# An antibody Fv at the surface of ArdR

The target is the antirestriction protein ArdR from Gammaproteobacteria: MTILKIAAKWRSEHPEHVAFGVVLIWNDKAYAWKNVLRNPEHEQPGAIAVDVDGHVFIAEGGNDYDGAKCWVAKN

The starting antibody Fv, heavy and light chains: VH: EVQLVESGGGLVQPGGSLRLSCAASGFTDLTPIAHWVRQAPGKGLEWVGLIDPIFPLIIYDPKFQDRATISADNSKNTAYLQMNSLRAEDTAVYYCARHQGNVIKYWGQGTLVTVSS VL: DIQMTQSPSSLSASVGDRVTITCRASRDIDKAVNWYQQKPGKAPKVLIYYTSSLLEGVPSRFSGSGSGTDYTLTISSLQPEDFATYYCLQGYNVPLTFGQGTKVEIK

A model of the two together, with the target as the first chain:
């Protein structure tokens, strides 16, 4: 299942959050939602965020203990 | 550039039906959510519902759920709003709207629906 | 459903005045408030998202603040082109809901 379809499946299961925010994905499993893309340091480097437009962001930099440094647009 | 163009408005009698279209251009192959928002003359903005074409996922404000059907034709990059059992209070300008990221930013010019005898 | 109560319904002010418009949500919406400006005969235009983030091209005299249930839009020095109706929108849960609007008239 593509990253975009994983995010869309999560939103179909949580319709109250379908209109805004980002779905957070790790190892091809959605694990959280946030109302806006923020706080890369709360996520592991390599975590993926998908917004309602299907824009994909990757948490980059940092390490497993401190979290990531920034969100970087993939597409 | 992103453009949204609504069409299908006009005069309709009470009890009638109308199908509105929202043709979009300038979007990527990504799956864009489309919203319908209406505004009665002299009144405020009112959210009708949305469609995400991927599943699809369609959500209505409960006030409209019995009378509205939202659909999309992804091959035409067009969303539709079918309204049935129209009443005078459904007279409004109907807008479609689309996202840029976490913002509903792009709006069409609106199409006027007038429900009167 | 989340209700957005916007106040005032209308106001009249002079060029240069500081104008404040408020929205109160019926529950905590974690800063998921957007503000729209609408001029007669036009579609709404978004000014601010996520409480306080300005859209590109929006004059810096517009600002937003708030948290929890209480949010404000401020115009620090009202200009003639700011004559419009302003709406808040909660973007936390569907159904999405707008405040009823604030009409700003310039004396």
């Amino acid at each position: 299942m593509t990253i975009l379809k994983i995010a869309a499946k999560w939103r179909s299961e949580h319709p109250e959050h379908v209109a805004f925010g980002v779905v957070l994905i790790w190892n091809d499993k959605a694990y959280a939602w946030k109302n806006v893309l923020r706080n890369p340091e709360h996520e592991q480097p390599g975590a993926i965020a998908v917004d309602v437009d299907g824009h994909v962001f990757i948490a980059e930099g940092g390490n497993d203990y401190d979290g990531a440094k920034c969100w970087v647009a993939k597409n | 550039e992103v453009q949204l163009v609504e069409s299908g408005g006009g005069l309709v009698q009470p009890g009638g039906s109308l199908r509105l279209s929202c043709a979009a251009s300038g979007f990527t192959d990504l799956t864009p959510i489309a919203h319908w928002v209406r505004q009665a003359p002299g009144k405020g903005l009112e959210w009708v519902g949305l469609i995400d074409p991927i599943f699809p996922l369609i959500i209505y404000d409960p006030k409209f759920q019995d009378r509205a059907t939202i659909s999309a034709d992804n091959s035409k990059n067009t969303a539709y709003l079918q309204m049935n059992s129209l009443r005078a209070e459904d007279t409004a300008v109907y807008y479609c709207a689309r996202h840029q990221g976490n913002v509903i930013k792009y709006w069409g010019q609106g199409t006027l629906v007038t429900v009167s005898s | 459903d989340i209700q957005m109560t916007q106040s005032p319904s209308s106001l009249s002010a002079s060029v240069g005045d500081r104008v404040t418009i408020t929205c109160r949500a019926s529950r905590d919406i974690d800063k998921a408030v957007n503000w729209y400006q609408q001029k007669p005969g036009k579609a709404p235009k978004v000014l601010i998202y996520y409480t306080s983030s300005l859209l590109e091209g929006v004059p810096s005299r517009f600002s937003g603040s708030g948290s929890g249930t209480d949010y404000t839009l401020t115009i620090s020095s009202l200009q003639p082109e700011d004559f419009a109706t302003y709406y808040c929108l909660q973007g936390y849960n569907v159904p999405l809901t707008f405040g009823q609007g604030t009409k700003v008239e310039i004396k």

The site centers on a target loop from Pro15 to Gly21. It is flanked by a helix bearing Ala8, Arg11 and Ser12, a stretch from Trp33 to Arg38, and a turn around Val52 and Asp53.

Antibody residues are labeled heavy or light and numbered sequentially along each chain; all others belong to the target. Each variant is built from and compared with the parent, the best design so far. All structures and outcomes here are computed predictions, untested by experiment.

## CDR-H2 at the helix

When heavy F55Q + light V94K is introduced, predicted binding declines, and the parent stays. Heavy Phe55 rests against Ala8, Lys9 and Ser12, while light Val94 touches Glu16 and hydrogen-bonds to it, backbone to backbone. The variant cannot be placed reliably. Both replacements make a nonpolar contact polar, and either could be responsible.

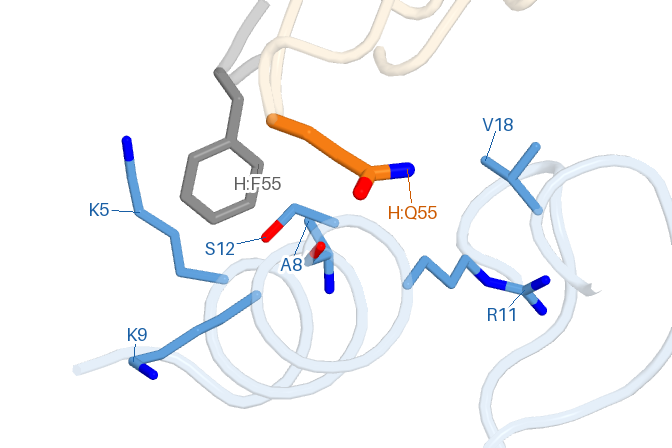
Heavy F55Q, laid onto the parent's pose near Ala8, Lys9 and Ser12, with the old side chain gray, the new one orange and target residues blue. The close-ups each come from a single predicted structure, whose polar contacts are dashed; a bond that most other predictions lack is treated as absent in the text.

The heavy F55V variant is predicted to bind better and becomes the parent. Heavy Val55 sits against Arg11 and Ser12, while heavy Asp52 gains contact with Val18 and the light Tyr92 backbone bonds to His17. A compact nonpolar group may let the antibody settle more snugly than the ring does.

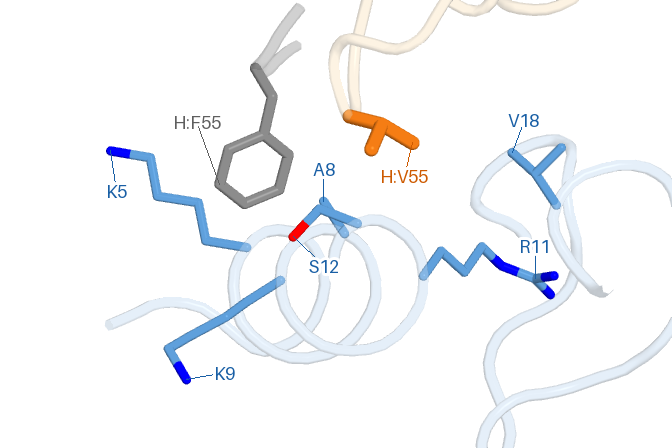
Heavy F55V beside Ala8, Lys9, Arg11 and Ser12.

## CDR-H3 and CDR-L3 around the central loop

Heavy H99A + light G91F makes the antibody bind far worse in the model and is dropped. Heavy His99 lies against Phe20 and Val52, and light Gly91 grazes Phe20. No dependable pose emerges for the variant; alanine could leave a cavity, or phenylalanine could crowd Phe20.

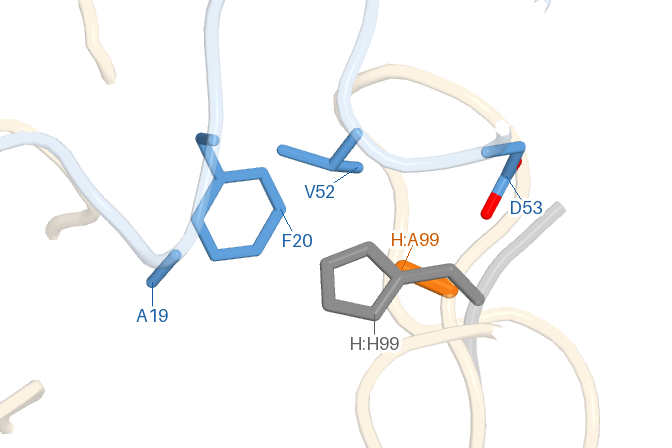
Heavy H99A near Phe20 and Val52.

The expected effect of heavy H99F + heavy V103A on affinity is strongly detrimental, so the parent remains. Heavy Val103 has only a marginal contact with Phe20, which casts suspicion on the loss of heavy His99 and its polar ring. With two replacements and no trustworthy pose, that remains an inference.

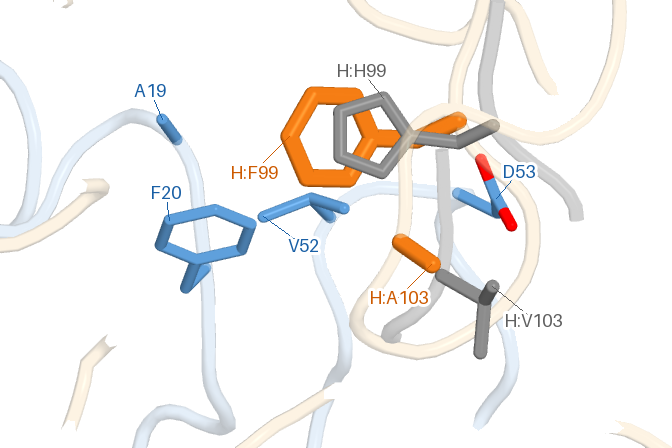
Heavy H99F + heavy V103A near Ala19, Phe20 and Val52.

With light N93E, predicted association is favored over the parent, and the replacement is kept. Old and new side chains both lie against Glu16, so charge pairing does not explain the gain. New contacts elsewhere, heavy Ile33 with Ala19 and light Tyr92 with His17, suggest a small adjustment in fit.

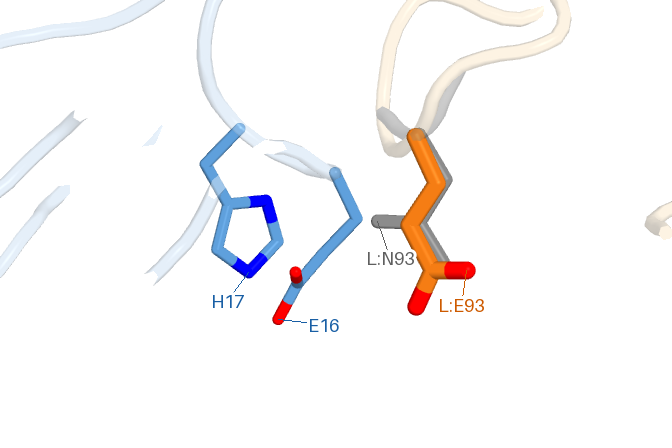
Light N93E beside Glu16 and His17.

Heavy I33V + heavy N102M + light Y50F renders the modeled binder far less sticky and is discarded. In the parent, heavy Ile33 covers Ala19 and Val52, heavy Asn102 bonds to the backbones of Gly21 and Asn35, and light Tyr50 bonds to Arg38. The variant, whose placement is uncertain, shortens the first side chain and strips the bonding groups from the other two. Their separate costs are unknown.

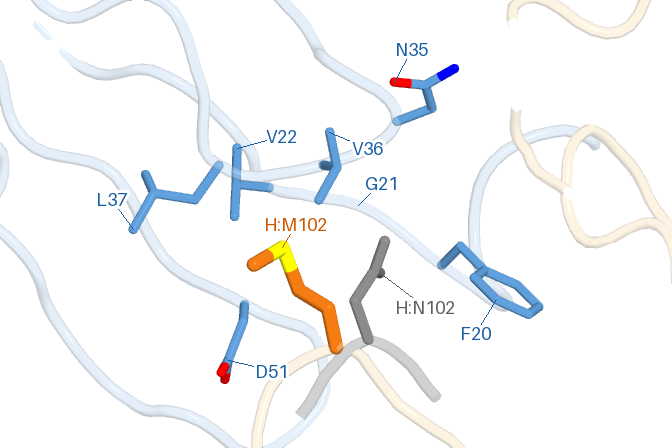
Heavy N102M near Phe20, Gly21 and Asn35.

When light G91A + light Y92L is introduced, predicted binding improves, giving a new parent. Light Ala91 presses on Phe20, which glycine only brushes. Light Leu92 retains the contact with Trp33 and trades His17 for Asn35. Closer nonpolar packing may outweigh the loss of the heavy Ile33 contact with Ala19 and the light Tyr50 bond to Arg38.

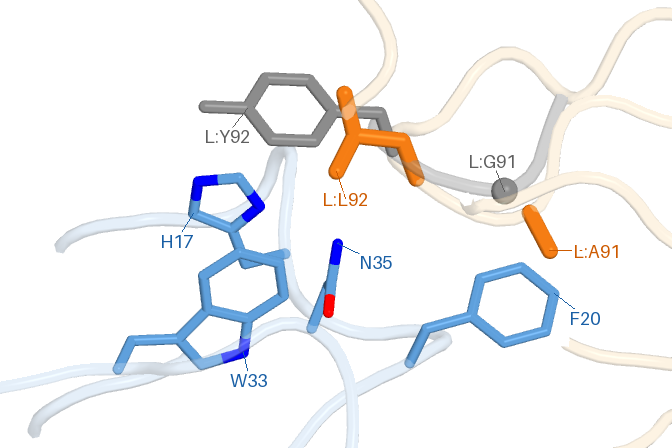
Light G91A + light Y92L among His17, Phe20, Trp33 and Asn35.

The heavy H99N + light L92Y variant is predicted to bind worse and is set aside. Heavy Asn99 bonds to the Ala19 backbone but gives up histidine's packing against Phe20 and Val52. Light Tyr92 recovers its His17 contacts, and the bond from light Tyr50 to Arg38 returns. Extra hydrogen bonds apparently need not compensate for lost packing.

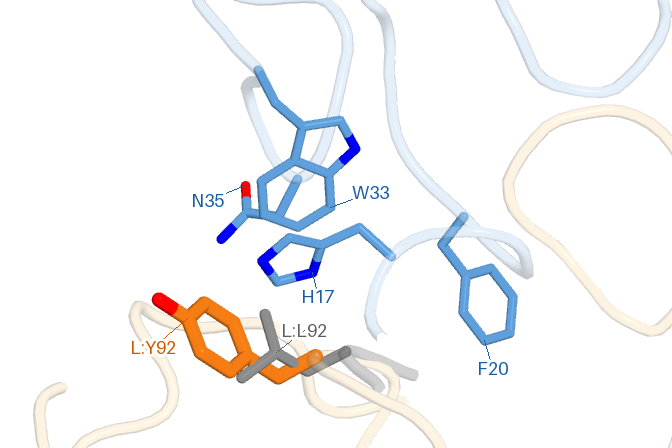
Light L92Y near His17, Trp33 and Asn35.

## The heavy chain around Val18 and Asp53

Heavy L57E makes the antibody bind far worse in the model and is not kept. Heavy Leu57 covers Pro15 and Val18, and the variant finds no reliable placement. Glutamate would probably have to shed water against this nonpolar patch with little in return.

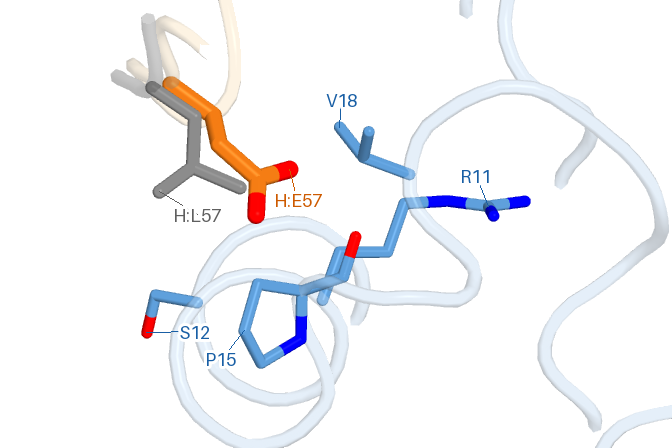
Heavy L57E, laid onto the parent's pose near Pro15 and Val18.

The expected effect of heavy H35S + heavy V55E is strongly detrimental, and the parent stands. Heavy His35 just reaches Ala19, while heavy Val55 lies along Ala8, Arg11 and Ser12. The variant's pose is unresolved despite the prospect of pairing glutamate with Arg11. This fits a nonpolar preference at heavy position 55, although the serine could also be at fault.

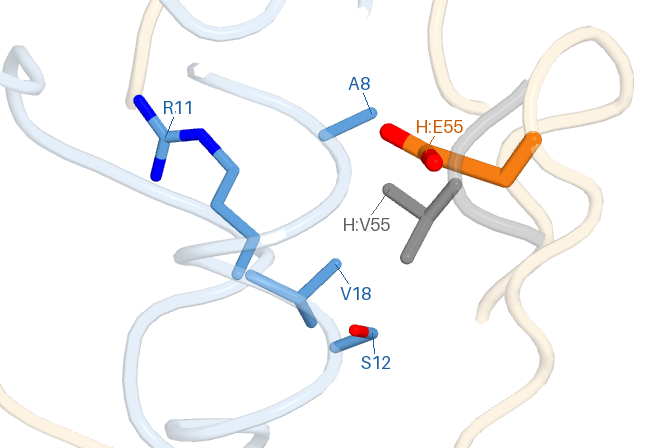
Heavy V55E, laid onto the parent's pose near Ala8, Arg11 and Ser12.

With heavy D29E, predicted association is on par with the parent, which is retained. Heavy Asp29 sits near the like charge of Asp53, whereas the longer glutamate bonds to His55. This seemingly helpful exchange brings no clear gain.

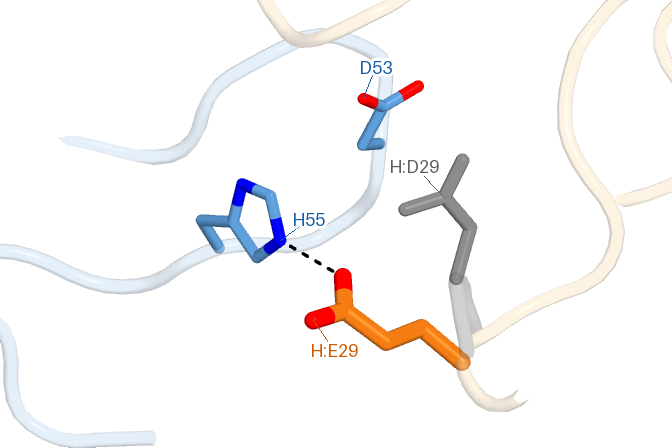
Heavy D29E near Asp53 and His55.

Heavy I54L renders the modeled binder no more or less sticky and is not carried forward. Isoleucine skims Ala8; leucine also skims Val52, Asp53 and Gly54. Neither makes a substantial contact.

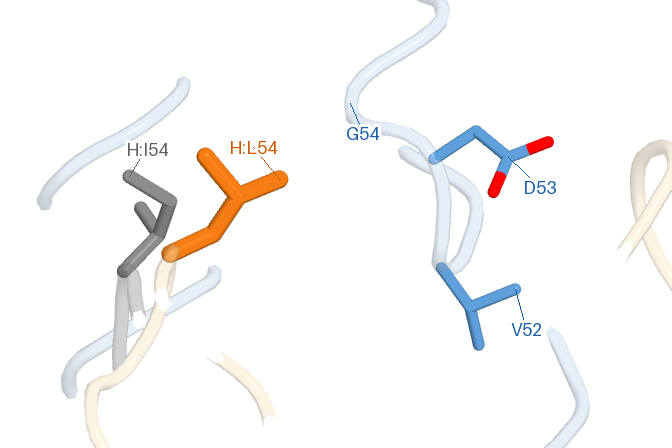
Heavy I54L near Val52, Asp53 and Gly54.

When heavy D29E + heavy D52N + heavy H99Q is introduced, predicted binding improves, and all three enter the parent. Heavy Glu29 leaves Asp53 without finding a steady partner. Heavy Asn52 keeps its Val18 contact and adds a bond to that residue's backbone, while heavy Gln99 exchanges packing on Phe20 and Val52 for a bond to the Ala19 backbone. Heavy Ile33 regains Ala19, though heavy Ile59 and heavy Ile104 lose their contacts. Since heavy D29E alone is neutral, the amides are the likelier contributors.

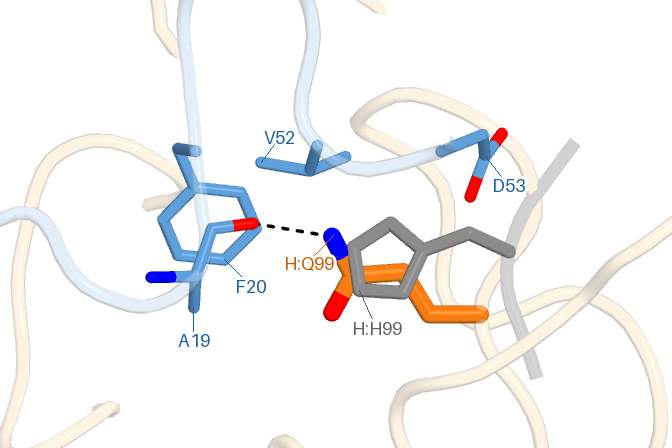
Heavy H99Q near Ala19, Phe20 and Val52.

The heavy N52V variant is predicted to bind worse, so asparagine stays. Valine still touches Val18 but cannot bond to its backbone. Heavy Ile59 regains contacts, while heavy Leu50 loses Val18 and heavy Val55 loses Arg11. This single replacement supports a role for the amide's hydrogen bond.

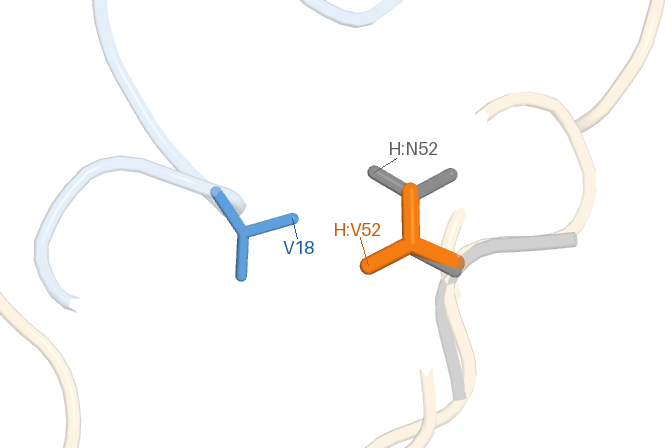
Heavy N52V beside Val18.

## The light chain from Asn35 to Glu16

Heavy I58T + light L92D makes the antibody bind worse in the model and is dropped. Neither residue at heavy position 58 steadily contacts the target. Light Asp92 bonds to Asn35 but abandons leucine's packing against Trp33, which is the more likely cost.

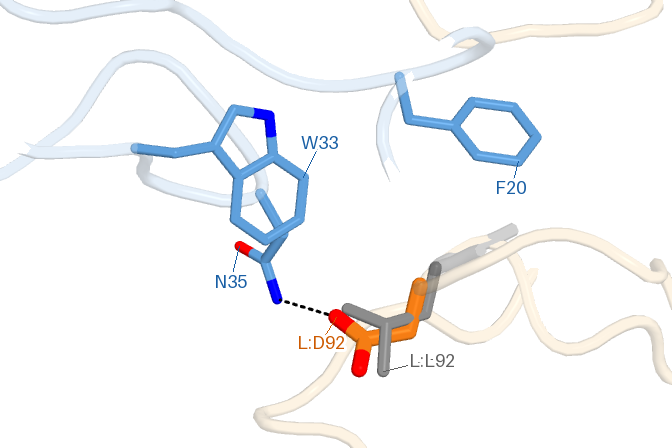
Light L92D near Trp33 and Asn35.

The expected effect of light A32S + light L96V is beneficial, and the pair joins the parent. Light Ser32 turns a glancing contact with Asn35 into a hydrogen bond, while light Leu92 loses touch with Asn35. Light Val96 preserves leucine's contact with Phe20. The new bond and the smaller side chain could each contribute.

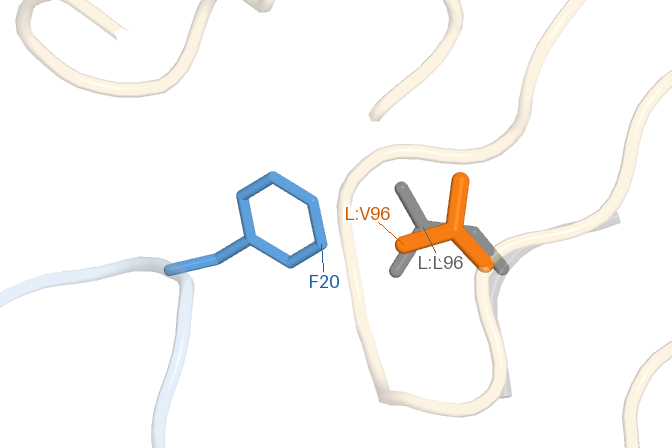
Light L96V beside Phe20.

With light V94T, predicted association is on par with the parent, so valine stays. Both residues make the backbone bond to Glu16. Threonine adds a bond to the Pro15 backbone but loses packing against Glu16 and Val18, apparently an even trade.

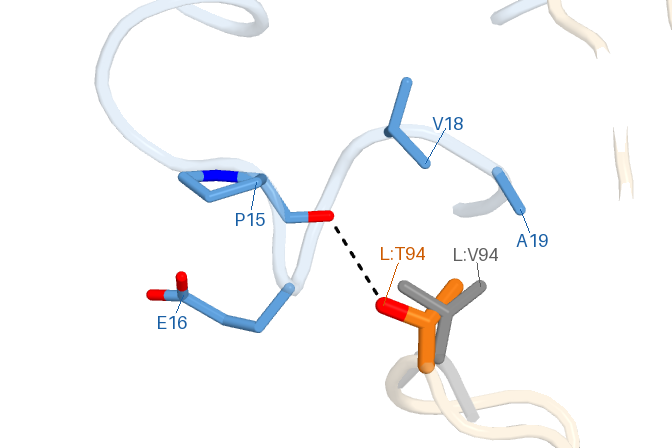
Light V94T near Pro15, Glu16 and Val18.

## The whole interface

The best design carries heavy D29E + D52N + F55V + H99Q and light A32S + G91A + Y92L + N93E + L96V. It has a confidently modeled interface and is predicted to bind far better than the starting antibody.

Its sequence: VH: EVQLVESGGGLVQPGGSLRLSCAASGFTELTPIAHWVRQAPGKGLEWVGLINPIVPLIIYDPKFQDRATISADNSKNTAYLQMNSLRAEDTAVYYCARQQGNVIKYWGQGTLVTVSS VL: DIQMTQSPSSLSASVGDRVTITCRASRDIDKSVNWYQQKPGKAPKVLIYYTSSLLEGVPSRFSGSGSGTDYTLTISSLQPEDFATYYCLQALEVPVTFGQGTKVEIK

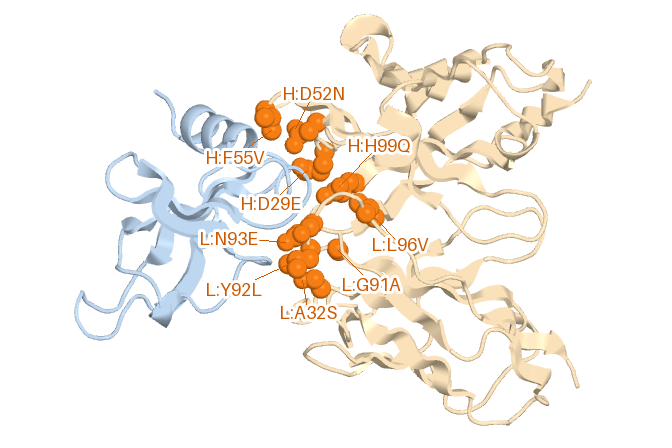
The final complex, with the target pale blue, the binder pale orange and side chains that differ from the start as orange spheres.

The predictions favor nonpolar cover for the central loop's side chains: heavy Leu57 over Pro15 and Val18, heavy Ile33 over Ala19 and nearby Val52, and compact light Ala91 and light Val96 against Phe20. On the flanks, they favor heavy Val55 at the helix and light Leu92 at Trp33.

The target's backbone suits neutral amides, with heavy Asn52 bonding to Val18, heavy Gln99 to Ala19, and heavy Asn102 to Gly21 and Asn35. Glutamine at heavy position 99 also touches Phe20 in the final model, a reach asparagine may lack. Light Ser32 bonds to Asn35, light Asp30 pairs with Arg38, and light Glu93, favored for less clear reasons, ends up against His17.

Above all, the predictions argue against a negative charge at heavy position 57. On evidence from combined replacements, they also discourage acids at heavy 55 and light 92, alanine or phenylalanine at heavy 99, and a bulky ring at light 91. Conservative replacements at heavy 29, heavy 54 and light 94 make little predicted difference.